User: The target is a bacterial SnoaL-like domain-containing protein: MTTQQTRSVQDFITGFRNRDTDAALAAVADDVAVTVYPLQLADTGRSVIATVLDDLARAFPDLLLTVRSVLELGPVVVAEIKIEGTQAADYVGVINQEKHLDVDSAWRFTVTGEQITAIDVYWCQNQLYRRLAVKRTDHVAIV
The starting design is a 65-residue minibinder: MRIIIYEIPDTGNDDVDESDFDLSLFDDLDDEDFVVILVFVKRNGELEFLDGWIVDYDGTFYRRR

A model of the two together, with the target as the first chain:
């Protein structure tokens, strides 16, 4: 039987995967603590995570999320999510070059009762920059 | 990417630094790779989250609590 913690996280991910931000937020506490380490984002509130999800969906209209593992560790649920999509708009300062995103991410959810109360997101900034062709030394086209 | 769940014993000292990790676990990282270490302690049979760490491809540790 799936635990309530895992069910709450699965509901969030399903909403995210379906680009249904309202459905994803149903599993999230009003005062959720959101940290997205590679974006240097740390703030509180459903609107914070809603913006994270909406920005991804806007920049990558064909966004594909692949859940590679889910692990429950007491009140913590950890999901490994591969994030893929073709860039169609600027994203967090990365100029759109129509490149394919294919990055690994780790999502740490803290669940209290039926609600997610913290979301902590990890990915490698270098991996993202490389996939989206962001290289300081390569700003000049080299053929 | 690898996620490592690192459990420490409940000895009253919850502080973990980079010297506590087996560095050979990170020898094969390439320049697009990284490791997420999530540190837990087991108290009375239940896991409690203590700390998060990122190890970058160049072996640099970043504490992410």
């Amino acid at each position: 039987m799936t635990t309530q913690q895992t069910r709450s996280v699965q509901d969030f991910i399903t909403g995210f995967r379906n680009r249904d931000t309202d459905a994803a937020l149903a599993a999230v506490a009003d005062d959720v603590a959101v940290t997205v380490y590679p974006l240097q984002l740390a703030d509180t509130g459903r609107s914070v995570i809603a913006t994270v999800l909406d920005d991804l969906a806007r920049a990558f209209p064909d966004l594909l999320l692949t859940v590679r593992s889910v692990l429950e560790l007491g009140p913590v649920v950890v999901a490994e999510i591969k994030i893929e999509g073709t860039q169609a708009a600027d994203y967090v300062g990365v100029i759109n070059q129509e490149k394919h995103l294919d990055v690994d991410s780790a999502w740490r959810f803290t669940v209290t009762g039926e609600q997610i109360t913290a979301i902590d997101v990890y990915w490698c900034q270098n991996q993202l920059y490389r996939r989206l062709a962001v290289k300081r030394t390569d700003h000049v086209a080299i053929v | 990417m690898r996620i490592i769940i690192y459990e420490i014993p409940d000895t009253g000292n919850d502080d973990v630094d980079e010297s506590d990790f087996d560095l050979s676990l990170f020898d094969d990282l390439d320049d697009e790779d990284f490791v997420v270490i999530l540190v837990f302690v087991k108290r009375n049979g239940e896991l409690e989250f203590l700390d998060g760490w990122i190890v970058d491809y160049d072996g640099t540790f970043y504490r992410r609590r």
Where does it sit?

Reply: It covers target strands bearing nonpolar Leu73, Val76, Val78 and Ala106, alongside Arg108 and Tyr122. Nearby helices contribute Tyr37 and a polar patch of Asn126, Gln127, Arg130 and Arg131. All structures and binding effects here are computed, not measured.

User: Taking the best design so far as the template for each trial, what does L47Q do?

Reply: It is expected to reduce affinity greatly. Leu47, on the binder's third strand, rests against the target's Leu73, while the glutamine variant cannot be placed reliably. A polar amide probably suits this nonpolar spot poorly. Leucine stays.

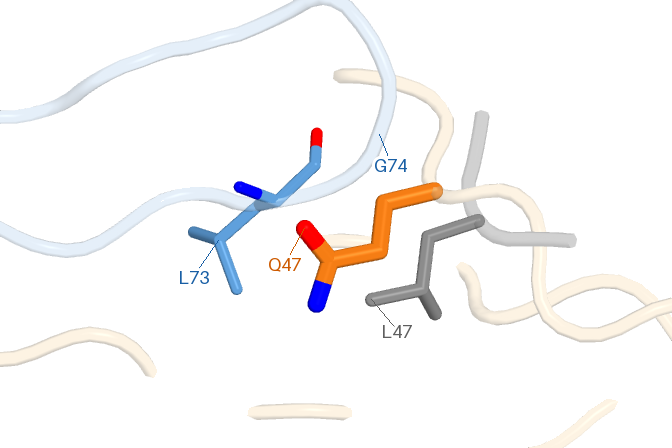
L47Q is overlaid on the earlier pose near target Leu73 and Gly74, with the old side chain gray, the new one orange and target residues blue. Each close-up shows one of several predicted models, with close polar atoms joined by dashes; the discussion ignores those that don't recur across predictions.

User: What about I54E?

Reply: Predicted binding is improved. This third-strand position lies against the target's Tyr122 with either side chain, while binder Asp31 gains a backbone hydrogen bond to target Asn126 and binder Phe34 reaches Tyr122. Glutamate may suit the arginine-rich site while its methylenes preserve the packing. I54E enters the template.

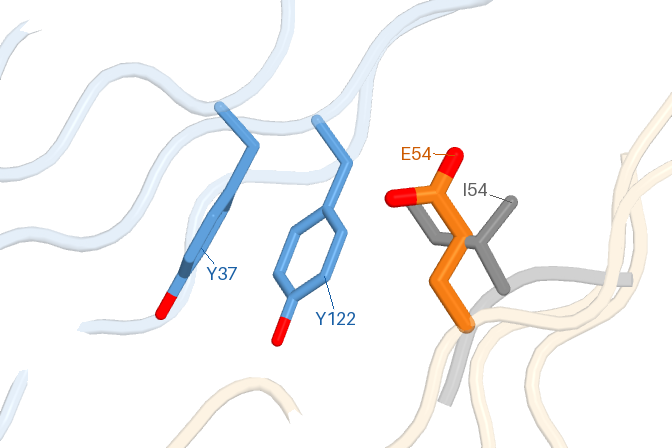
I54E is shown with target Tyr37 and Tyr122.

User: And F40W/R64F?

Reply: The modelled interface deteriorates sharply. On the second strand, Trp40 keeps phenylalanine's contacts with target Leu73 and Val76 and adds Arg108. Near the binder's end, Phe64 still meets target Tyr37 and Tyr122 but lacks arginine's backbone hydrogen bonds to Tyr37 and Arg108. The binder also shifts position. Added bulk or lost bonds could be responsible, and neither replacement is kept.

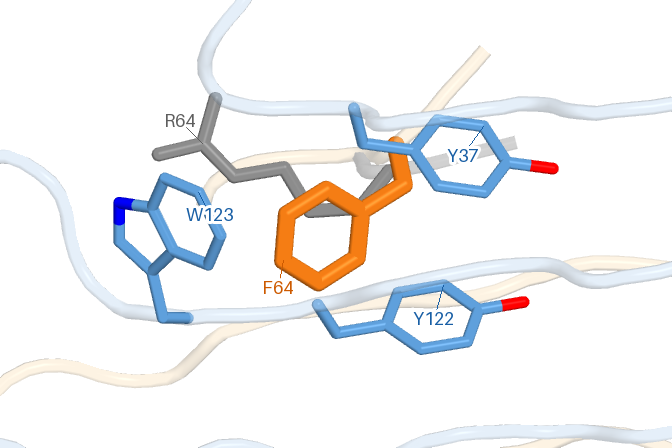
R64F appears with target Tyr37, Tyr122 and Trp123, with the old binder overlaid on the new pose.

User: How does I5K/L50I fare?

Reply: The predicted effect is positive. First-strand Ile5 leans on the target's Leu73, which lysine only grazes. Position 50, on the third strand, has no lasting target contact either way, and binder Leu47 moves from target Leu73 to Gly74. These contacts do not explain the gain, and neither replacement can be credited alone. Both join the template.

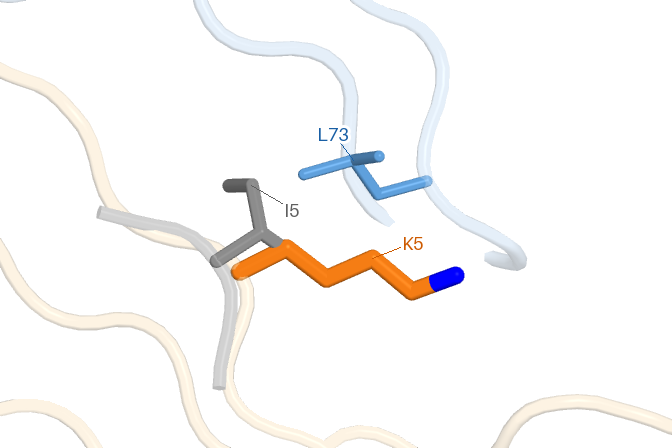
I5K is shown beside target Leu73.

User: What happens with L38F?

Reply: Predicted binding is reduced. Second-strand Leu38 touches the target's Arg108, and phenylalanine additionally reaches Val78 and Tyr122. However, binder Asp31 loses its bonds to target Asn126 and Arg130. The ring may gain local packing at the expense of the overall fit, so the template keeps leucine.

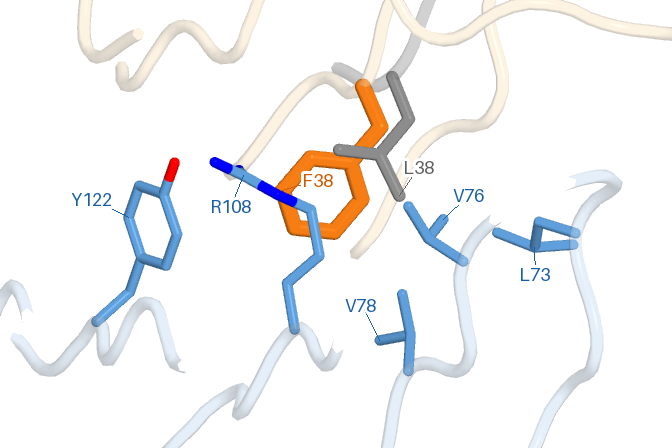
L38F is shown among target Leu73, Val76, Val78, Arg108 and Tyr122.

User: What about E32H/V36I?

Reply: This pair is expected to reduce affinity. The binder's loop residue Glu32 forms salt bridges with target Arg130 and Arg131, whereas histidine makes no persistent contact. Second-strand position 36 meets target Tyr122 with either side chain. Losing the negative charge is a plausible cause, though the trial does not isolate it. Both are dropped.

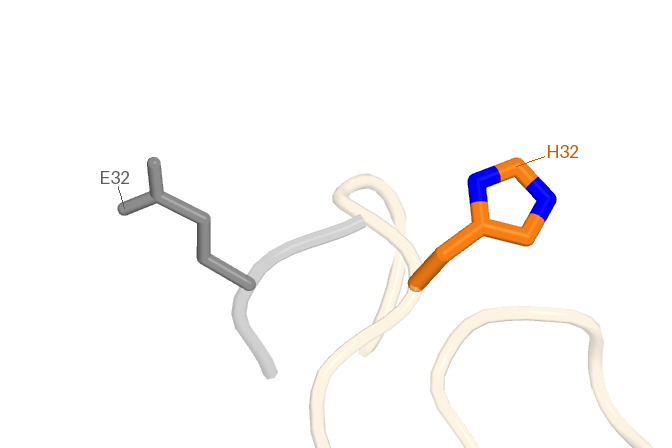
E32H is shown with the old binder overlaid on the new pose and no target residue near enough to draw.

User: And I3V/L38V?

Reply: Predicted binding is essentially unchanged. On the first strand, Val3 retains isoleucine's contacts with target Val78 and Glu80, while position 38 trades target Arg108 for Leu73. Smaller branched side chains appear tolerable together here, but the template stays as it is.

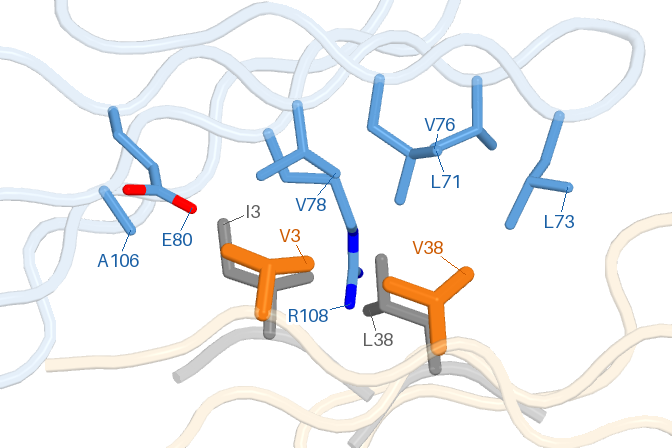
I3V/L38V is shown with target residues including Leu73, Val78, Glu80 and Arg108.

User: What does Y57Q do?

Reply: The predicted effect is negative. Tyr57, in a binder loop, lies against the target's Asn126, while glutamine merely brushes Cys124, Asn126 and Arg130. Binder Asp31 also loses its bonds to that patch. Glutamine may fit this edge of the site less well, and tyrosine remains.

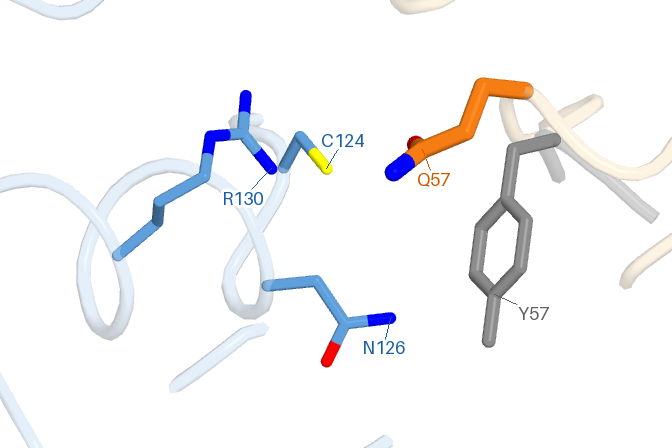
Y57Q appears with target Cys124, Asn126 and Arg130.

User: How about D31N/Y57T?

Reply: The modelled interface is about as good as before. Asn31 gives up aspartate's backbone hydrogen bond to target Asn126 and salt bridge with Arg130. Thr57 leaves Asn126 and only skims target Cys124 and Gln127. New contacts may compensate, including a backbone hydrogen bond from binder Glu32 to target Gln127. Neither Asp31's bonds nor the ring at 57 therefore seems indispensable. The template is unchanged.

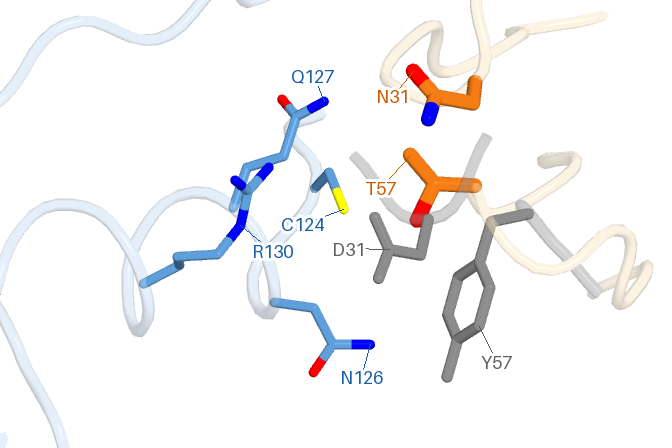
D31N/Y57T is shown with target Cys124, Asn126, Gln127 and Arg130.

User: What comes of L47F/F49G?

Reply: Predicted binding is greatly reduced. Position 47 touches the target's Gly74 with either residue, but glycine removes the contacts that third-strand Phe49 makes with target Val76 and Arg108. It probably leaves a gap and may loosen the strand, although Phe47 could contribute too. Neither is carried forward.

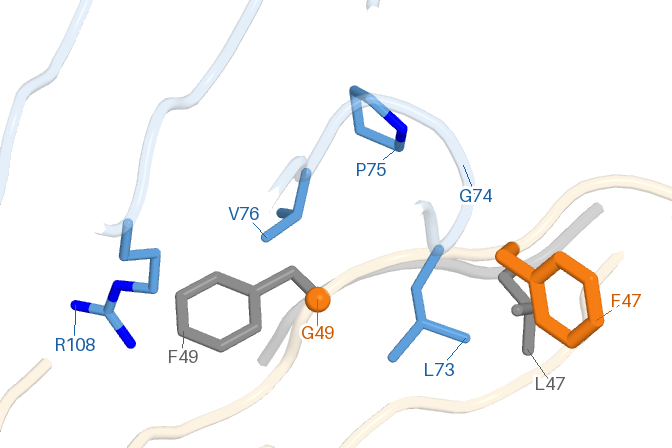
L47F/F49G is shown with target Leu73, Gly74, Pro75, Val76 and Arg108.

User: And I3M?

Reply: The modelled interface deteriorates. Methionine keeps isoleucine's contact with target Val78 but exchanges Glu80 for Leu71, and binder Leu38 moves from target Arg108 to Leu73. A compact, beta-branched side chain may hold this strand in place better than a long, flexible one. Ile3 stays.

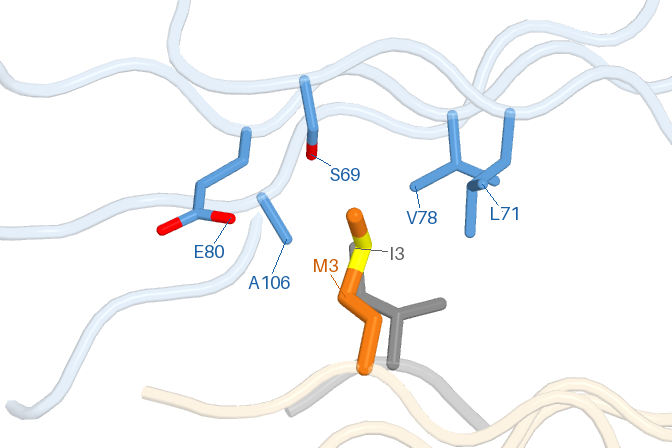
I3M appears with target Ser69, Leu71, Val78, Glu80 and Ala106.

User: What does D56S do?

Reply: It is expected to enhance affinity. Neither residue at this third-strand position touches the target consistently, but binder Phe34 gains contacts with target Ser105 and Ala106. The benefit is presumably indirect, perhaps because removing a charge lets the Phe34 loop settle. D56S joins the template.

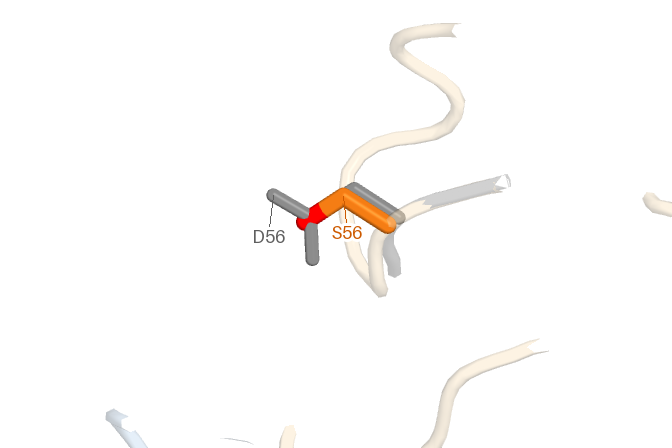
D56S is shown with no target residue close enough to draw.

User: What about V36I/F40N?

Reply: The predicted effect is strongly negative. In the template, Val36 meets target Tyr122 and Phe40 covers target Leu73, but the variant has no dependable placement. A small, polar asparagine facing that nonpolar surface is a likely problem, though Ile36 may share the blame. Both are discarded.

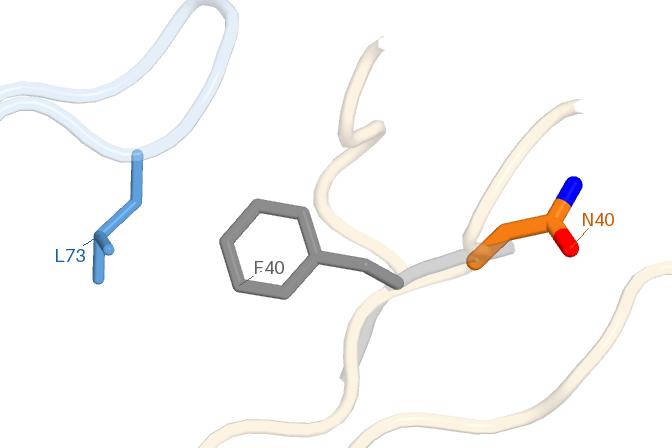
F40N is overlaid on the earlier pose beside target Leu73.

User: How does F34Y/F40Y fare?

Reply: Predicted binding is sharply reduced. Binder Phe34 nestles against target Ser105, Ala106, Tyr122, Trp123 and Cys124. Tyrosine keeps the last three and hydrogen bonds to their backbone, but loses the first two. Position 40 stays on target Leu73. Burying hydroxyls may cost more in lost hydration than the new bonds repay, though the two effects cannot be separated. Both phenylalanines remain.

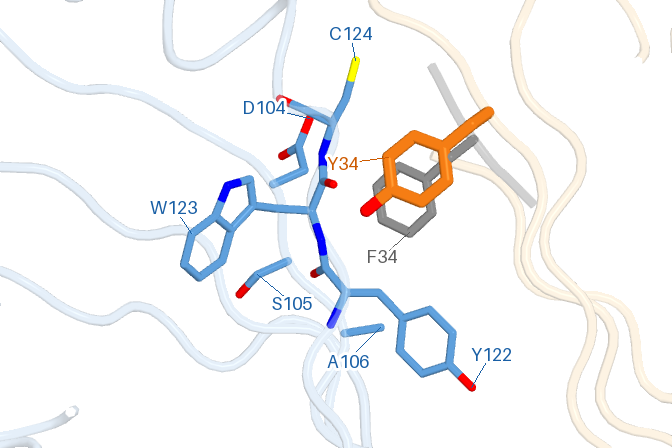
F34Y is shown with target Asp104, Ser105, Ala106, Tyr122, Trp123 and Cys124.

User: And D31S/E32Y?

Reply: This is expected to reduce affinity substantially. The template's Asp31 pairs with target Arg130, and its Glu32 with both Arg130 and Arg131. Without either acid, no reliable binding arrangement emerges, suggesting that this loop needs some negative charge. The template keeps both.

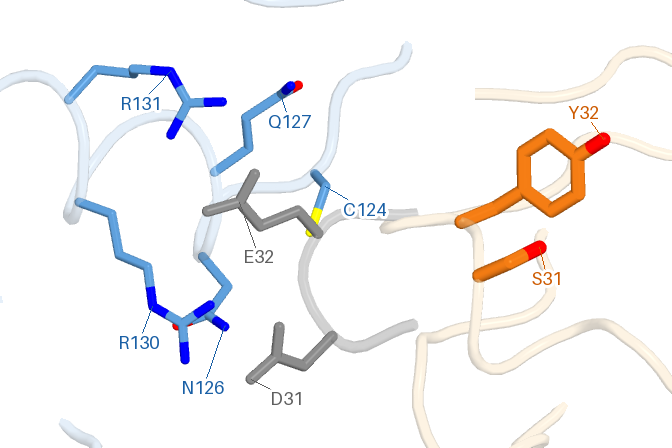
D31S/E32Y is overlaid on the earlier pose near target Cys124, Asn126, Gln127, Arg130 and Arg131.

User: What happens with L38A/E54Y?

Reply: The modelled interface deteriorates markedly. Ala38 loses leucine's contact with target Arg108 and scarcely reaches Leu73. Where Glu54 meets only target Tyr122, tyrosine adds Tyr37, Ala106, Arg108 and Asp120, hydrogen bonding to the backbone of the last three. Meanwhile, binder Met1, Ile3 and Phe34 all lose some packing. A gap at 38 or crowding at 54 may outweigh the additions, and neither is adopted.

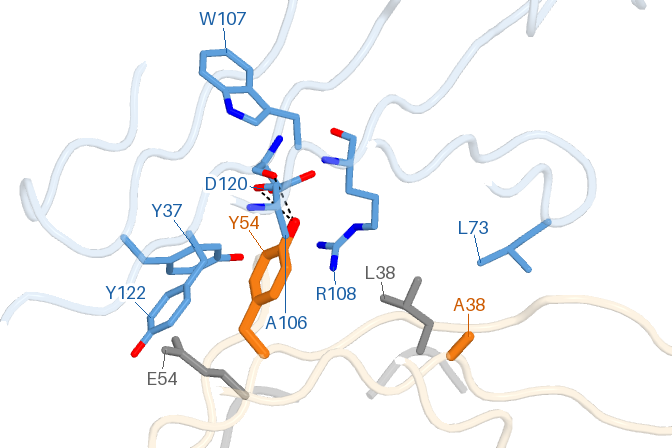
L38A/E54Y is shown with target residues including Tyr37, Leu73, Ala106, Arg108, Asp120 and Tyr122.

User: Which design is best overall?

Reply: The one carrying I5K/L50I/I54E/D56S, with a confidently modelled interface and predicted binding far better than at the start: MRIIKYEIPDTGNDDVDESDFDLSLFDDLDDEDFVVILVFVKRNGELEFIDGWEVSYDGTFYRRR

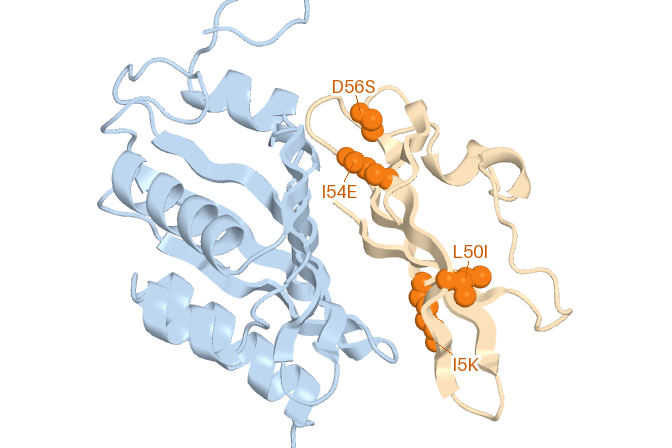
The final complex shows the target in pale blue, the binder in pale orange and the side chains that differ from the start as orange spheres.

User: What does this target want from a binder?

Reply: The predictions favor a nonpolar face with an acidic loop beside it. That face uses a branched residue at binder position 3 against target Val78, Phe34 against Ala106 and Trp123, Val36 against Tyr122, and a medium-sized aliphatic residue at 38. Binder Phe40, Leu47 and Phe49 cover the target's stretch from Leu73 to Val76. In the loop, Glu32 appears more important than Asp31 for pairing with the target's arginines. Glutamate at binder position 54 and serine at 56 each improve predicted binding.

The predictions argue against removing both loop acids, putting polar groups on the nonpolar face, or greatly enlarging or shrinking its side chains, although much of that evidence comes from paired replacements. They favor preserving the fit of the whole face over adding contacts at a single position.